Student: The target is an inhibitor I9 domain-containing protein from Burkholderiales: MTTLTLTFNGLPGEARRALGGLLRRYRSAYFVERSSNEFAVTADEATAAELARQPHWSTRPAPAPAR

The starting antibody Fv, numbered sequentially along each chain, is: VH: EVQLVESGAEVKKPGSSVKVSCKASGGSFSDSLFSWVRQAPGQGLEWMGGIIPFLGTANYAQKFQGRVTITADRSTSTVYMELSGLRSEDTAVYYCARFENVSGLKISELWGRGTLVTVSS VL: QSVLTQPPSASGTPGQRVTISCSGSSSNVGDYYVYWYQQLPGTAPKLLIYRNDERPSGVPDRFSGSKSGTSASLAISGLRSEDEADYYCATFGDSGYEMVFGGGTKLTVL

The predicted pose of the binder on its target:
């Protein structure tokens, strides 16, 4: 499983609404709202790869919990 | 009624293992995050790890890596936490908590009543 | 030790306003949502404030949260004896799974 950080690149305050589309499309992903425009998402590798290509979102790897 | 039902209190010897269960009665299971949080007597809250049942992979706090195993059984809507190599400092109340996926855009969290695990010789 | 620092205790008299601080860093409190939990004696923690300043249904409006810079604050106005409890701030860690709790504040109502 892969955890990504998703940051919305659009207008301020629009992130939750934009997330609604991702939530409906990617039902096998778990999202945590970290700020008004940034989400942590955990998904399988295939879904994570699709999320990394979404328009209007920037992604970066989230670090695994420290060992 | 929506609730988390944890297994009963346990008394264990040092070096043994304990497995605590957390059964979700109603509400979402497979797409929720289930976390285990413990609290030693007179101490603060300490996150141990969590699992999202449909993803099947657990994450653990570094402090517990190698000693804790968190699993989910989707057929019984039950999450388990097993802690091995018990020491006296593992005496604590062990809470399970459910955090609903943001997918519903609804903030909902639920806590079990806690399971006291006492480690004594 | 917790990366979120709270005073170990706080006190007030009935009717007063009391505040409890939670000091973190830019990488947690500064950038990300802060949550507050109330733990009454012998009970599980209860979510009191989410997303810095929002209240779940059923939490009285005399509880409020705020955040400035790398510090968050819980305020309790109209203090009541039943508010005597432990209070914890929290954030989600970088993995999205990890809960990070402050050390907790024991509130005494005198």
């Amino acid at each position: 499983m892969t955890t990504l950080t998703l940051t919305f690149n659009g207008l301020p305050g629009e992130a939750r609404r934009a997330l609604g589309g991702l939530l409906r499309r990617y039902r096998s992903a778990y999202f945590v709202e970290r700020s008004s425009n940034e989400f942590a998402v955990t998904a399988d590798e295939a879904t994570a790869a699709e999320l990394a290509r979404q328009p209007h979102w920037s992604t970066r790897p989230a670090p695994a919990p420290a060992r | 009624e929506v609730q988390l039902v944890e297994s009963g209190a346990e008394v264990k010897k040092p070096g043994s293992s304990v497995k605590v269960s957390c059964k979700a009665s109603g509400g979402s299971f497979s797409d929720s995050l289930f976390s285990w949080v413990r609290q030693a007597p007179g101490q603060g809250l300490e996150w141990m790890g969590g699992i999202i049942p449909f993803l099947g992979t657990a994450n653990y706090a570094q402090k517990f890596q190698g000693r804790v195993t968190i699993t989910a059984d989707r057929s019984t809507s039950t999450v388990y936490m097993e802690l091995s190599g018990l020491r006296s400092e593992d005496t604590a109340v062990y809470y399970c908590a459910r955090f609903e996926n943001v997918s519903g855009l609804k903030i909902s969290e639920l806590w079990g009543r806690g399971t006291l695990v006492t480690v004594s010789s | 030790q917790s990366v979120l620092t709270q005073p170990p205790s706080a006190s007030g008299t009935p009717g007063q306003r009391v505040t409890i601080s939670c000091s973190g860093s830019s990488s947690n409190v500064g950038d990300y949502y802060v949550y507050w939990y109330q733990q009454l004696p012998g009970t599980a923690p209860k979510l009191l404030i989410y997303r810095n300043d929002e209240r779940p249904s059923g939490v009285p409006d005399r509880f409020s949260g705020s955040k400035s810079g790398t510090s968050a604050s819980l305020a309790i106005s109209g203090l009541r004896s039943e508010d005597e409890a432990d209070y914890y701030c929290a954030t989600f860690g970088d993995s999205g799974y990890e809960m990070v709790f402050g050390g907790g504040t024991k509130l005494t109502v005198l």

Tutor: Every structure and binding outcome here is computed rather than measured.

Student: What does the first step do, with tyrosines in place of heavy-chain Thr57 and Phe99?

Tutor: Thr57 rests against target Met1, and Phe99's backbone hydrogen-bonds to target Tyr30. The pair is predicted to be neutral and is dropped. Tyr57 adds target Thr42, but Tyr99 loses the hydrogen bond, so the effects may cancel.

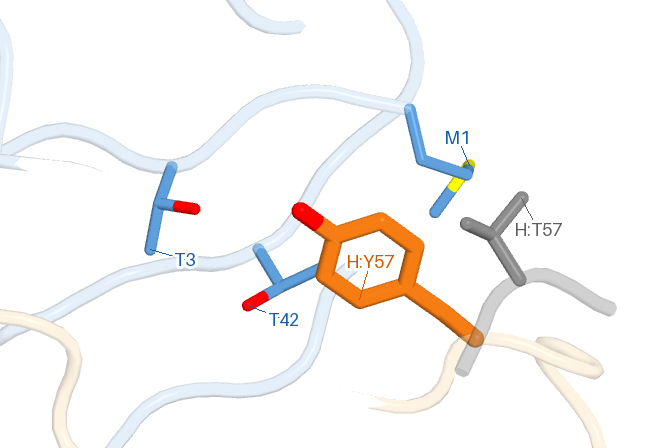
Tyrosine replacing heavy-chain Thr57 near target Met1 and Thr42, with the old side chain gray, the new orange and the target blue. Dashes in these pictures mark polar contacts in a single prediction; only those that persist from model to model count as bonds in the text.

Student: What about leucines in place of heavy-chain Asp31 and Val102?

Tutor: The originals only graze target Tyr30 and Leu23, respectively. Predicted affinity increases, making this the best design so far. Leu31 meets target Ser28, while Leu102, in CDR-H3, settles against target Leu23 and Phe31. Its longer side chain probably reaches that hydrophobic patch better, though either mutation could be responsible.

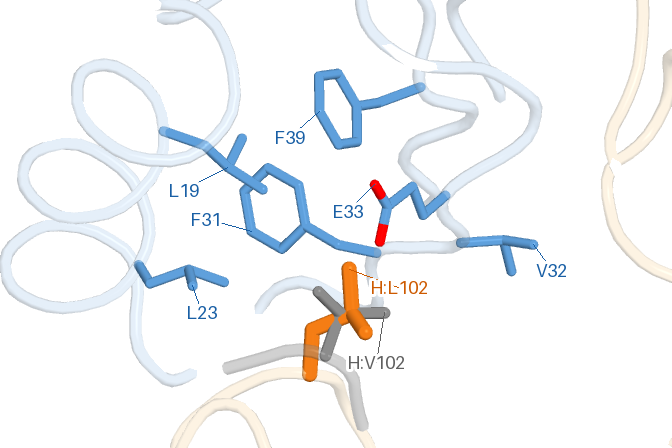
Leucine replacing heavy-chain Val102 near target Leu23 and Phe31.

Student: Building on that, leucines in place of heavy-chain Ile52 and light-chain Tyr35?

Tutor: Ile52 lies against target Tyr30 and Thr42, and Tyr35 brushes target Glu33. Computed binding goes down sharply. No reliable complex emerges, so contacts cannot explain why.

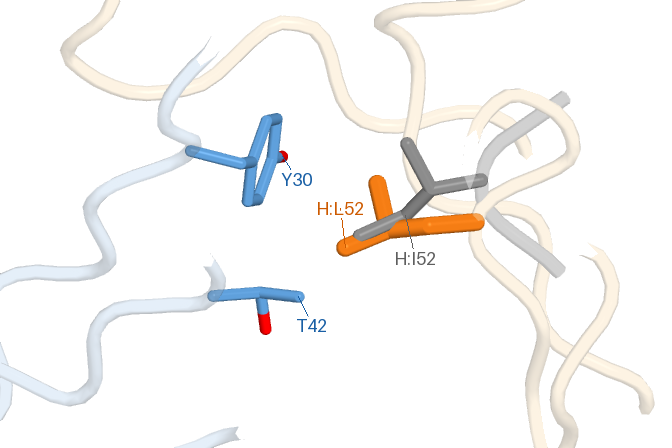
Leucine replacing heavy-chain Ile52 near target Tyr30 and Thr42.

Student: Tyrosine in place of heavy-chain Phe99 again, with tryptophan in place of light-chain Tyr35?

Tutor: Phe99 has its backbone bond to target Tyr30, and Tyr35 its faint touch on Glu33. The result is a large predicted loss, with the binding position uncertain. Tyr99 was tolerated earlier, so suspicion falls on replacing Tyr35.

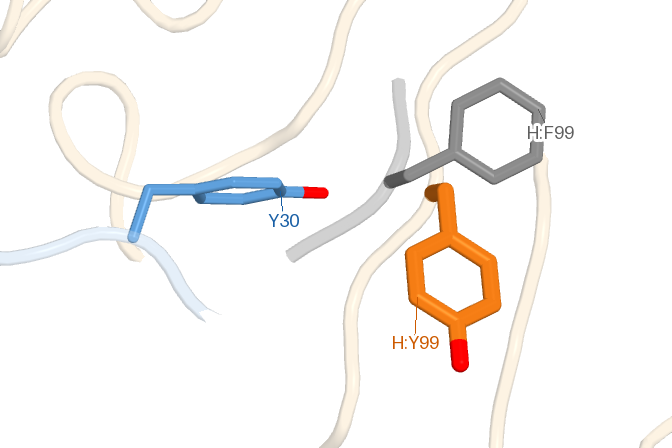
Tyrosine replacing heavy-chain Phe99 near target Tyr30, with the variant overlaid on the earlier pose.

Student: Methionine in place of heavy-chain Ser32, and tryptophan in place of light-chain Gly96?

Tutor: Ser32 skims target Tyr30, and Gly96 skims target Val32 and Ala40. Predicted affinity decreases greatly. Met32 adds little, although Trp96 touches and hydrogen-bonds to target Thr3 and Thr42. Those contacts don't explain the loss; perhaps the bulky ring strains CDR-L3.

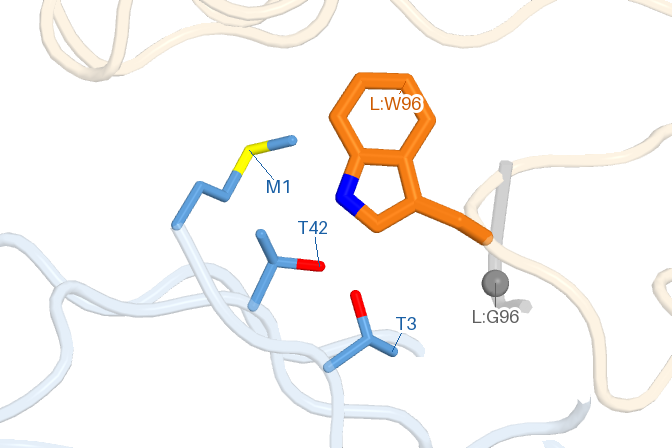
Tryptophan replacing light-chain Gly96 near target Thr3 and Thr42, with the old binder overlaid on the new pose.

Student: How about glutamine in place of heavy-chain Asn101, and threonine in place of light-chain Ser95?

Tutor: Asn101 sits against target Tyr30 and hydrogen-bonds to the backbone of Ala29 and Phe31; Ser95 contacts target Pro65. Computed binding goes down. Gln101 reaches target Leu23 but loses the Phe31 bond, and Thr95 makes only glancing contacts. The shorter amide probably matches the target's backbone spacing better.

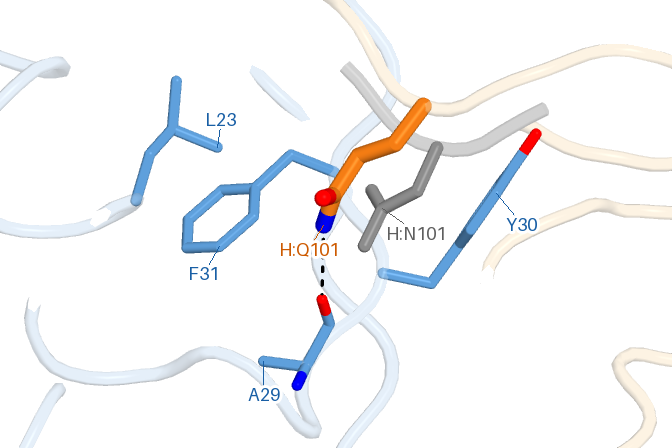
Glutamine replacing heavy-chain Asn101 near target Ala29, Tyr30 and Phe31.

Student: Isoleucine in place of heavy-chain Ser32, with tyrosine in place of heavy-chain Asn101?

Tutor: Ser32 hardly meets target Tyr30, while Asn101 makes those two backbone bonds. This is predicted to be strongly deleterious, and no dependable pose remains. Losing the amide could matter, as could crowding at position 32.

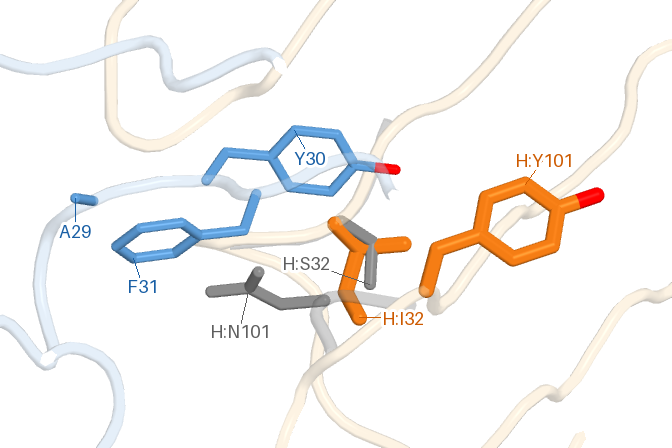
Tyrosine and isoleucine replacing heavy-chain Asn101 and Ser32 near target Ala29, Tyr30 and Phe31, overlaid on the earlier pose.

Student: In the light chain, phenylalanine in place of Tyr97 and arginine in place of Glu98?

Tutor: Tyr97 leans on target Thr42, and Glu98 grazes Pro65. Predicted affinity is essentially unchanged, so neither is kept. Phe97 retains target Thr42 and adds Tyr30, while Arg98 only brushes Ala66. The old hydroxyl and negative charge both seem dispensable.

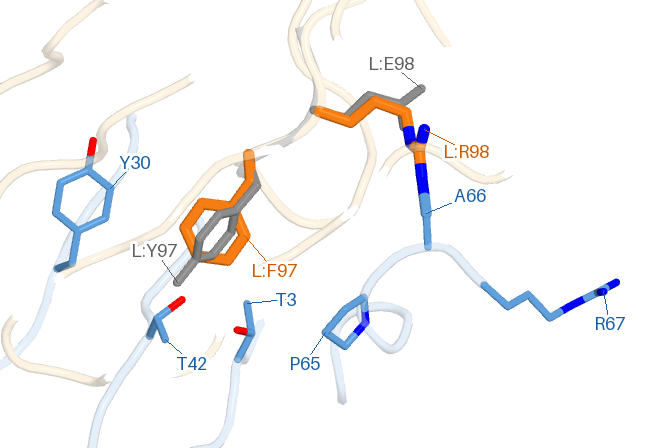
Phenylalanine and arginine replacing light-chain Tyr97 and Glu98 near target Tyr30, Thr42 and Ala66.

Student: Glutamine in place of light-chain Tyr32, and histidine in place of light-chain Tyr35?

Tutor: Tyr32 lies against target Arg34 and Glu38, hydrogen-bonding to the latter; Tyr35 just reaches Glu33. A large predicted loss follows, without a trustworthy pose. Removing Tyr32's ring may hurt, but every pair replacing Tyr35 has fared this way, suggesting that it supports the binding loops.

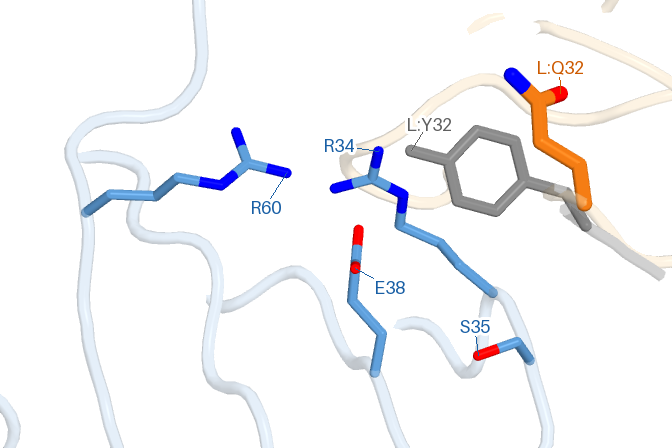
Glutamine replacing light-chain Tyr32 near target Arg34 and Glu38, overlaid on the earlier pose.

Student: Tryptophan in place of light-chain Asp94, and methionine in place of light-chain Gly96?

Tutor: Asp94 forms a salt bridge with target Arg34 and touches Pro63; Gly96 makes little contact. Predicted affinity decreases. Trp94 covers target Pro63 through Pro65, and Met96 reaches Tyr30, Val32 and Ala40 through Thr42. That packing apparently cannot repay losing the charge pair, the glycine, or both.

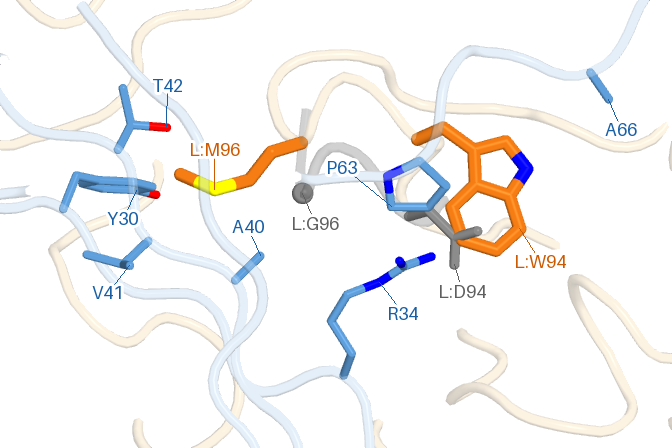
Tryptophan and methionine replacing light-chain Asp94 and Gly96 near target Arg34, Thr42 and Pro63.

Student: Phenylalanine in place of light-chain Tyr33, with leucine in place of light-chain Gly96?

Tutor: Tyr33 runs along target Glu33 through Ser35, hydrogen-bonding to Glu33 and the backbone of Arg34 and Ser36. Gly96 is near target Val32 and Ala40. The pair is predicted to be deleterious. Phe33 keeps the packing and the Arg34 bond but, lacking a hydroxyl, loses the other two. Leu96 touches target Thr3, and again a side chain here may distort the loop.

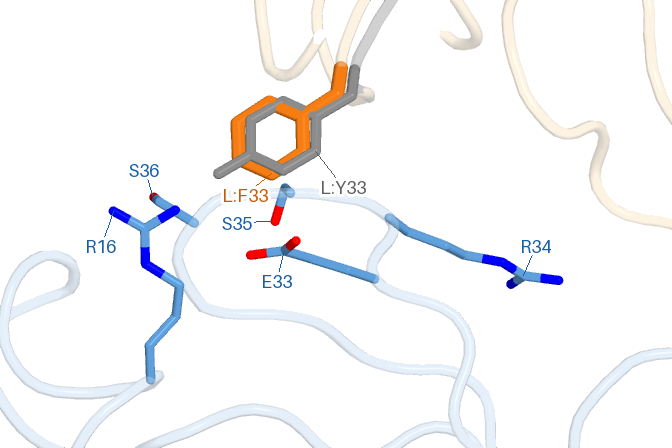
Phenylalanine replacing light-chain Tyr33 near target Glu33, Arg34 and Ser36.

Student: Isoleucine in place of heavy-chain Leu102, and histidine in place of heavy-chain Ser103?

Tutor: Leu102 contacts target Leu23 and Phe31; Ser103 has no consistent partner. Computed binding goes down. His103 finds target Arg27, but Ile102 loses its hold on the patch. Like valine, isoleucine branches close to the backbone, which may fit poorly here.

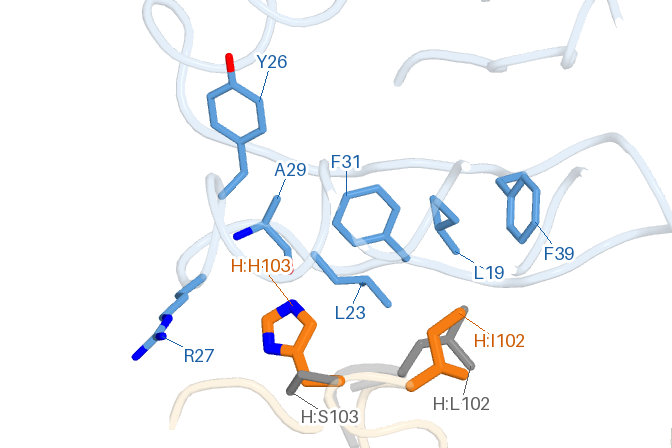
Isoleucine and histidine replacing heavy-chain Leu102 and Ser103 near target Leu23, Arg27 and Phe31.

Student: Isoleucine in place of heavy-chain Leu33, and tryptophan in place of heavy-chain Leu102?

Tutor: Leu33 presses on target Tyr30, and Leu102 on Leu23 and Phe31. Predicted affinity decreases steeply, leaving the complex ill-defined. Tryptophan may be too large for the patch, though Ile33 could also be responsible.

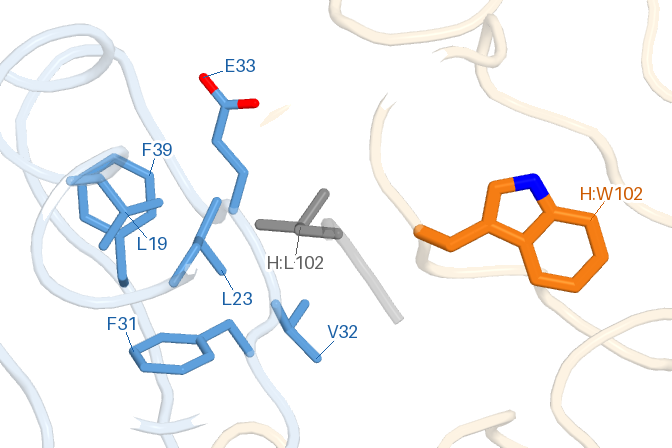
Tryptophan replacing heavy-chain Leu102 near target Leu23 and Phe31, overlaid on the earlier pose.

Student: Tyrosines in place of heavy-chain Leu55 and Asn101?

Tutor: Leu55 touches target Met1, Thr42 and Ala43, and Asn101 bonds to the backbone of Ala29 and Phe31. This brings a predicted loss. Tyr55 keeps its neighbors and adds hydrogen bonds to the target backbone at Ser28 and Thr42. Tyr101 loses both of asparagine's bonds, the likelier cause.

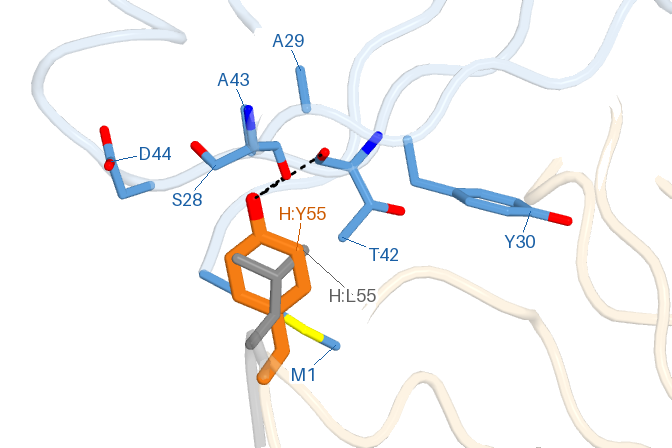
Tyrosine replacing heavy-chain Leu55 near target Met1, Ser28 and Thr42.

Student: Asparagine in place of heavy-chain Leu31, and histidine in place of light-chain Phe92?

Tutor: Leu31 rests on target Ser28, while Phe92 now lacks a stable contact. Computed binding goes up, and this becomes the best design so far. Asn31 hydrogen-bonds to the backbone of target Arg27, and His92 meets Val32. A polar side chain may suit that target loop better, though the credit cannot be divided. Light-chain Tyr33 loses its bond to target Glu33, so that bond seems optional.

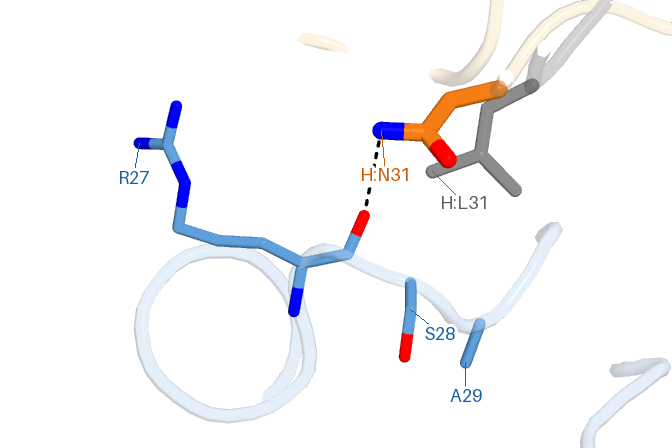
Asparagine replacing heavy-chain Leu31 near target Arg27 and Ser28.

Student: From there, glutamine in place of heavy-chain Phe99, and aspartate in place of heavy-chain Leu105?

Tutor: Phe99 bonds to target Tyr30 through its backbone, and Leu105 has no lasting contact. The pair is predicted to be beneficial and is kept. Gln99 preserves the bond, Asp105 grazes target Arg16, and the backbone of heavy-chain Gly104 gains a hydrogen bond to that arginine. The new negative charge may draw the loop toward it, although neither mutation appears alone.

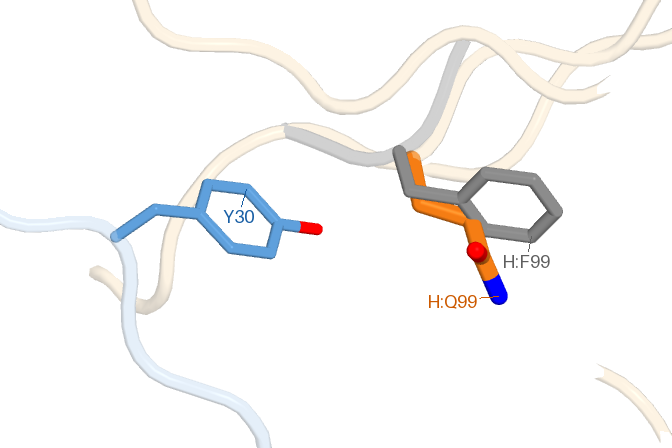
Glutamine replacing heavy-chain Phe99 near target Tyr30.

Student: Which design is best overall?

Tutor: That last one, a large predicted gain over the start with a confidently modelled interface. It carries heavy-chain Asn31, Gln99, Leu102 and Asp105, plus light-chain His92: VH: EVQLVESGAEVKKPGSSVKVSCKASGGSFSNSLFSWVRQAPGQGLEWMGGIIPFLGTANYAQKFQGRVTITADRSTSTVYMELSGLRSEDTAVYYCARQENLSGDKISELWGRGTLVTVSS VL: QSVLTQPPSASGTPGQRVTISCSGSSSNVGDYYVYWYQQLPGTAPKLLIYRNDERPSGVPDRFSGSKSGTSASLAISGLRSEDEADYYCATHGDSGYEMVFGGGTKLTVL

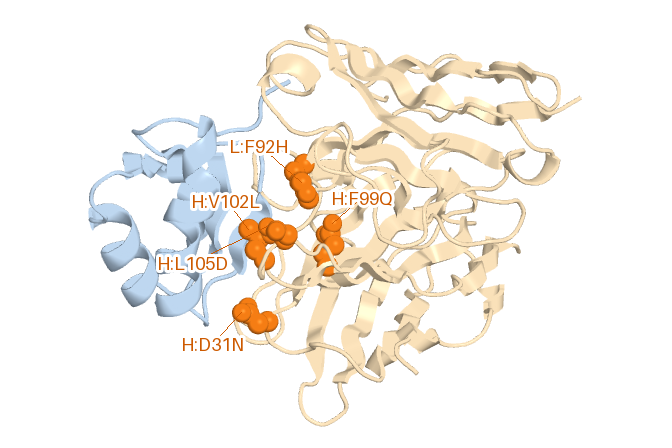
The final complex, with the target pale blue, the binder pale orange and the changed side chains as orange spheres.

Student: So what does this target want from a binder?

Tutor: With the caution that mutations came in pairs, the predictions favor heavy-chain Leu33 and Ile52 around target Tyr30, and Leu102 against target Leu23, Phe31 and Phe39. They favor short amides, heavy-chain Asn31 and Asn101, for the target backbone at Arg27, Ala29 and Phe31, and possibly an acid near target Arg16. Around target Arg34, they favor light-chain Tyr32, Tyr33 and a negative charge at position 94, with His92 beside target Val32.

They disfavor replacing light-chain Tyr35 or Gly96, enlarging heavy-chain Ser32 or Asn101, and putting an early-branching or oversized side chain at heavy-chain position 102. Extra contacts alone do not ensure a predicted gain.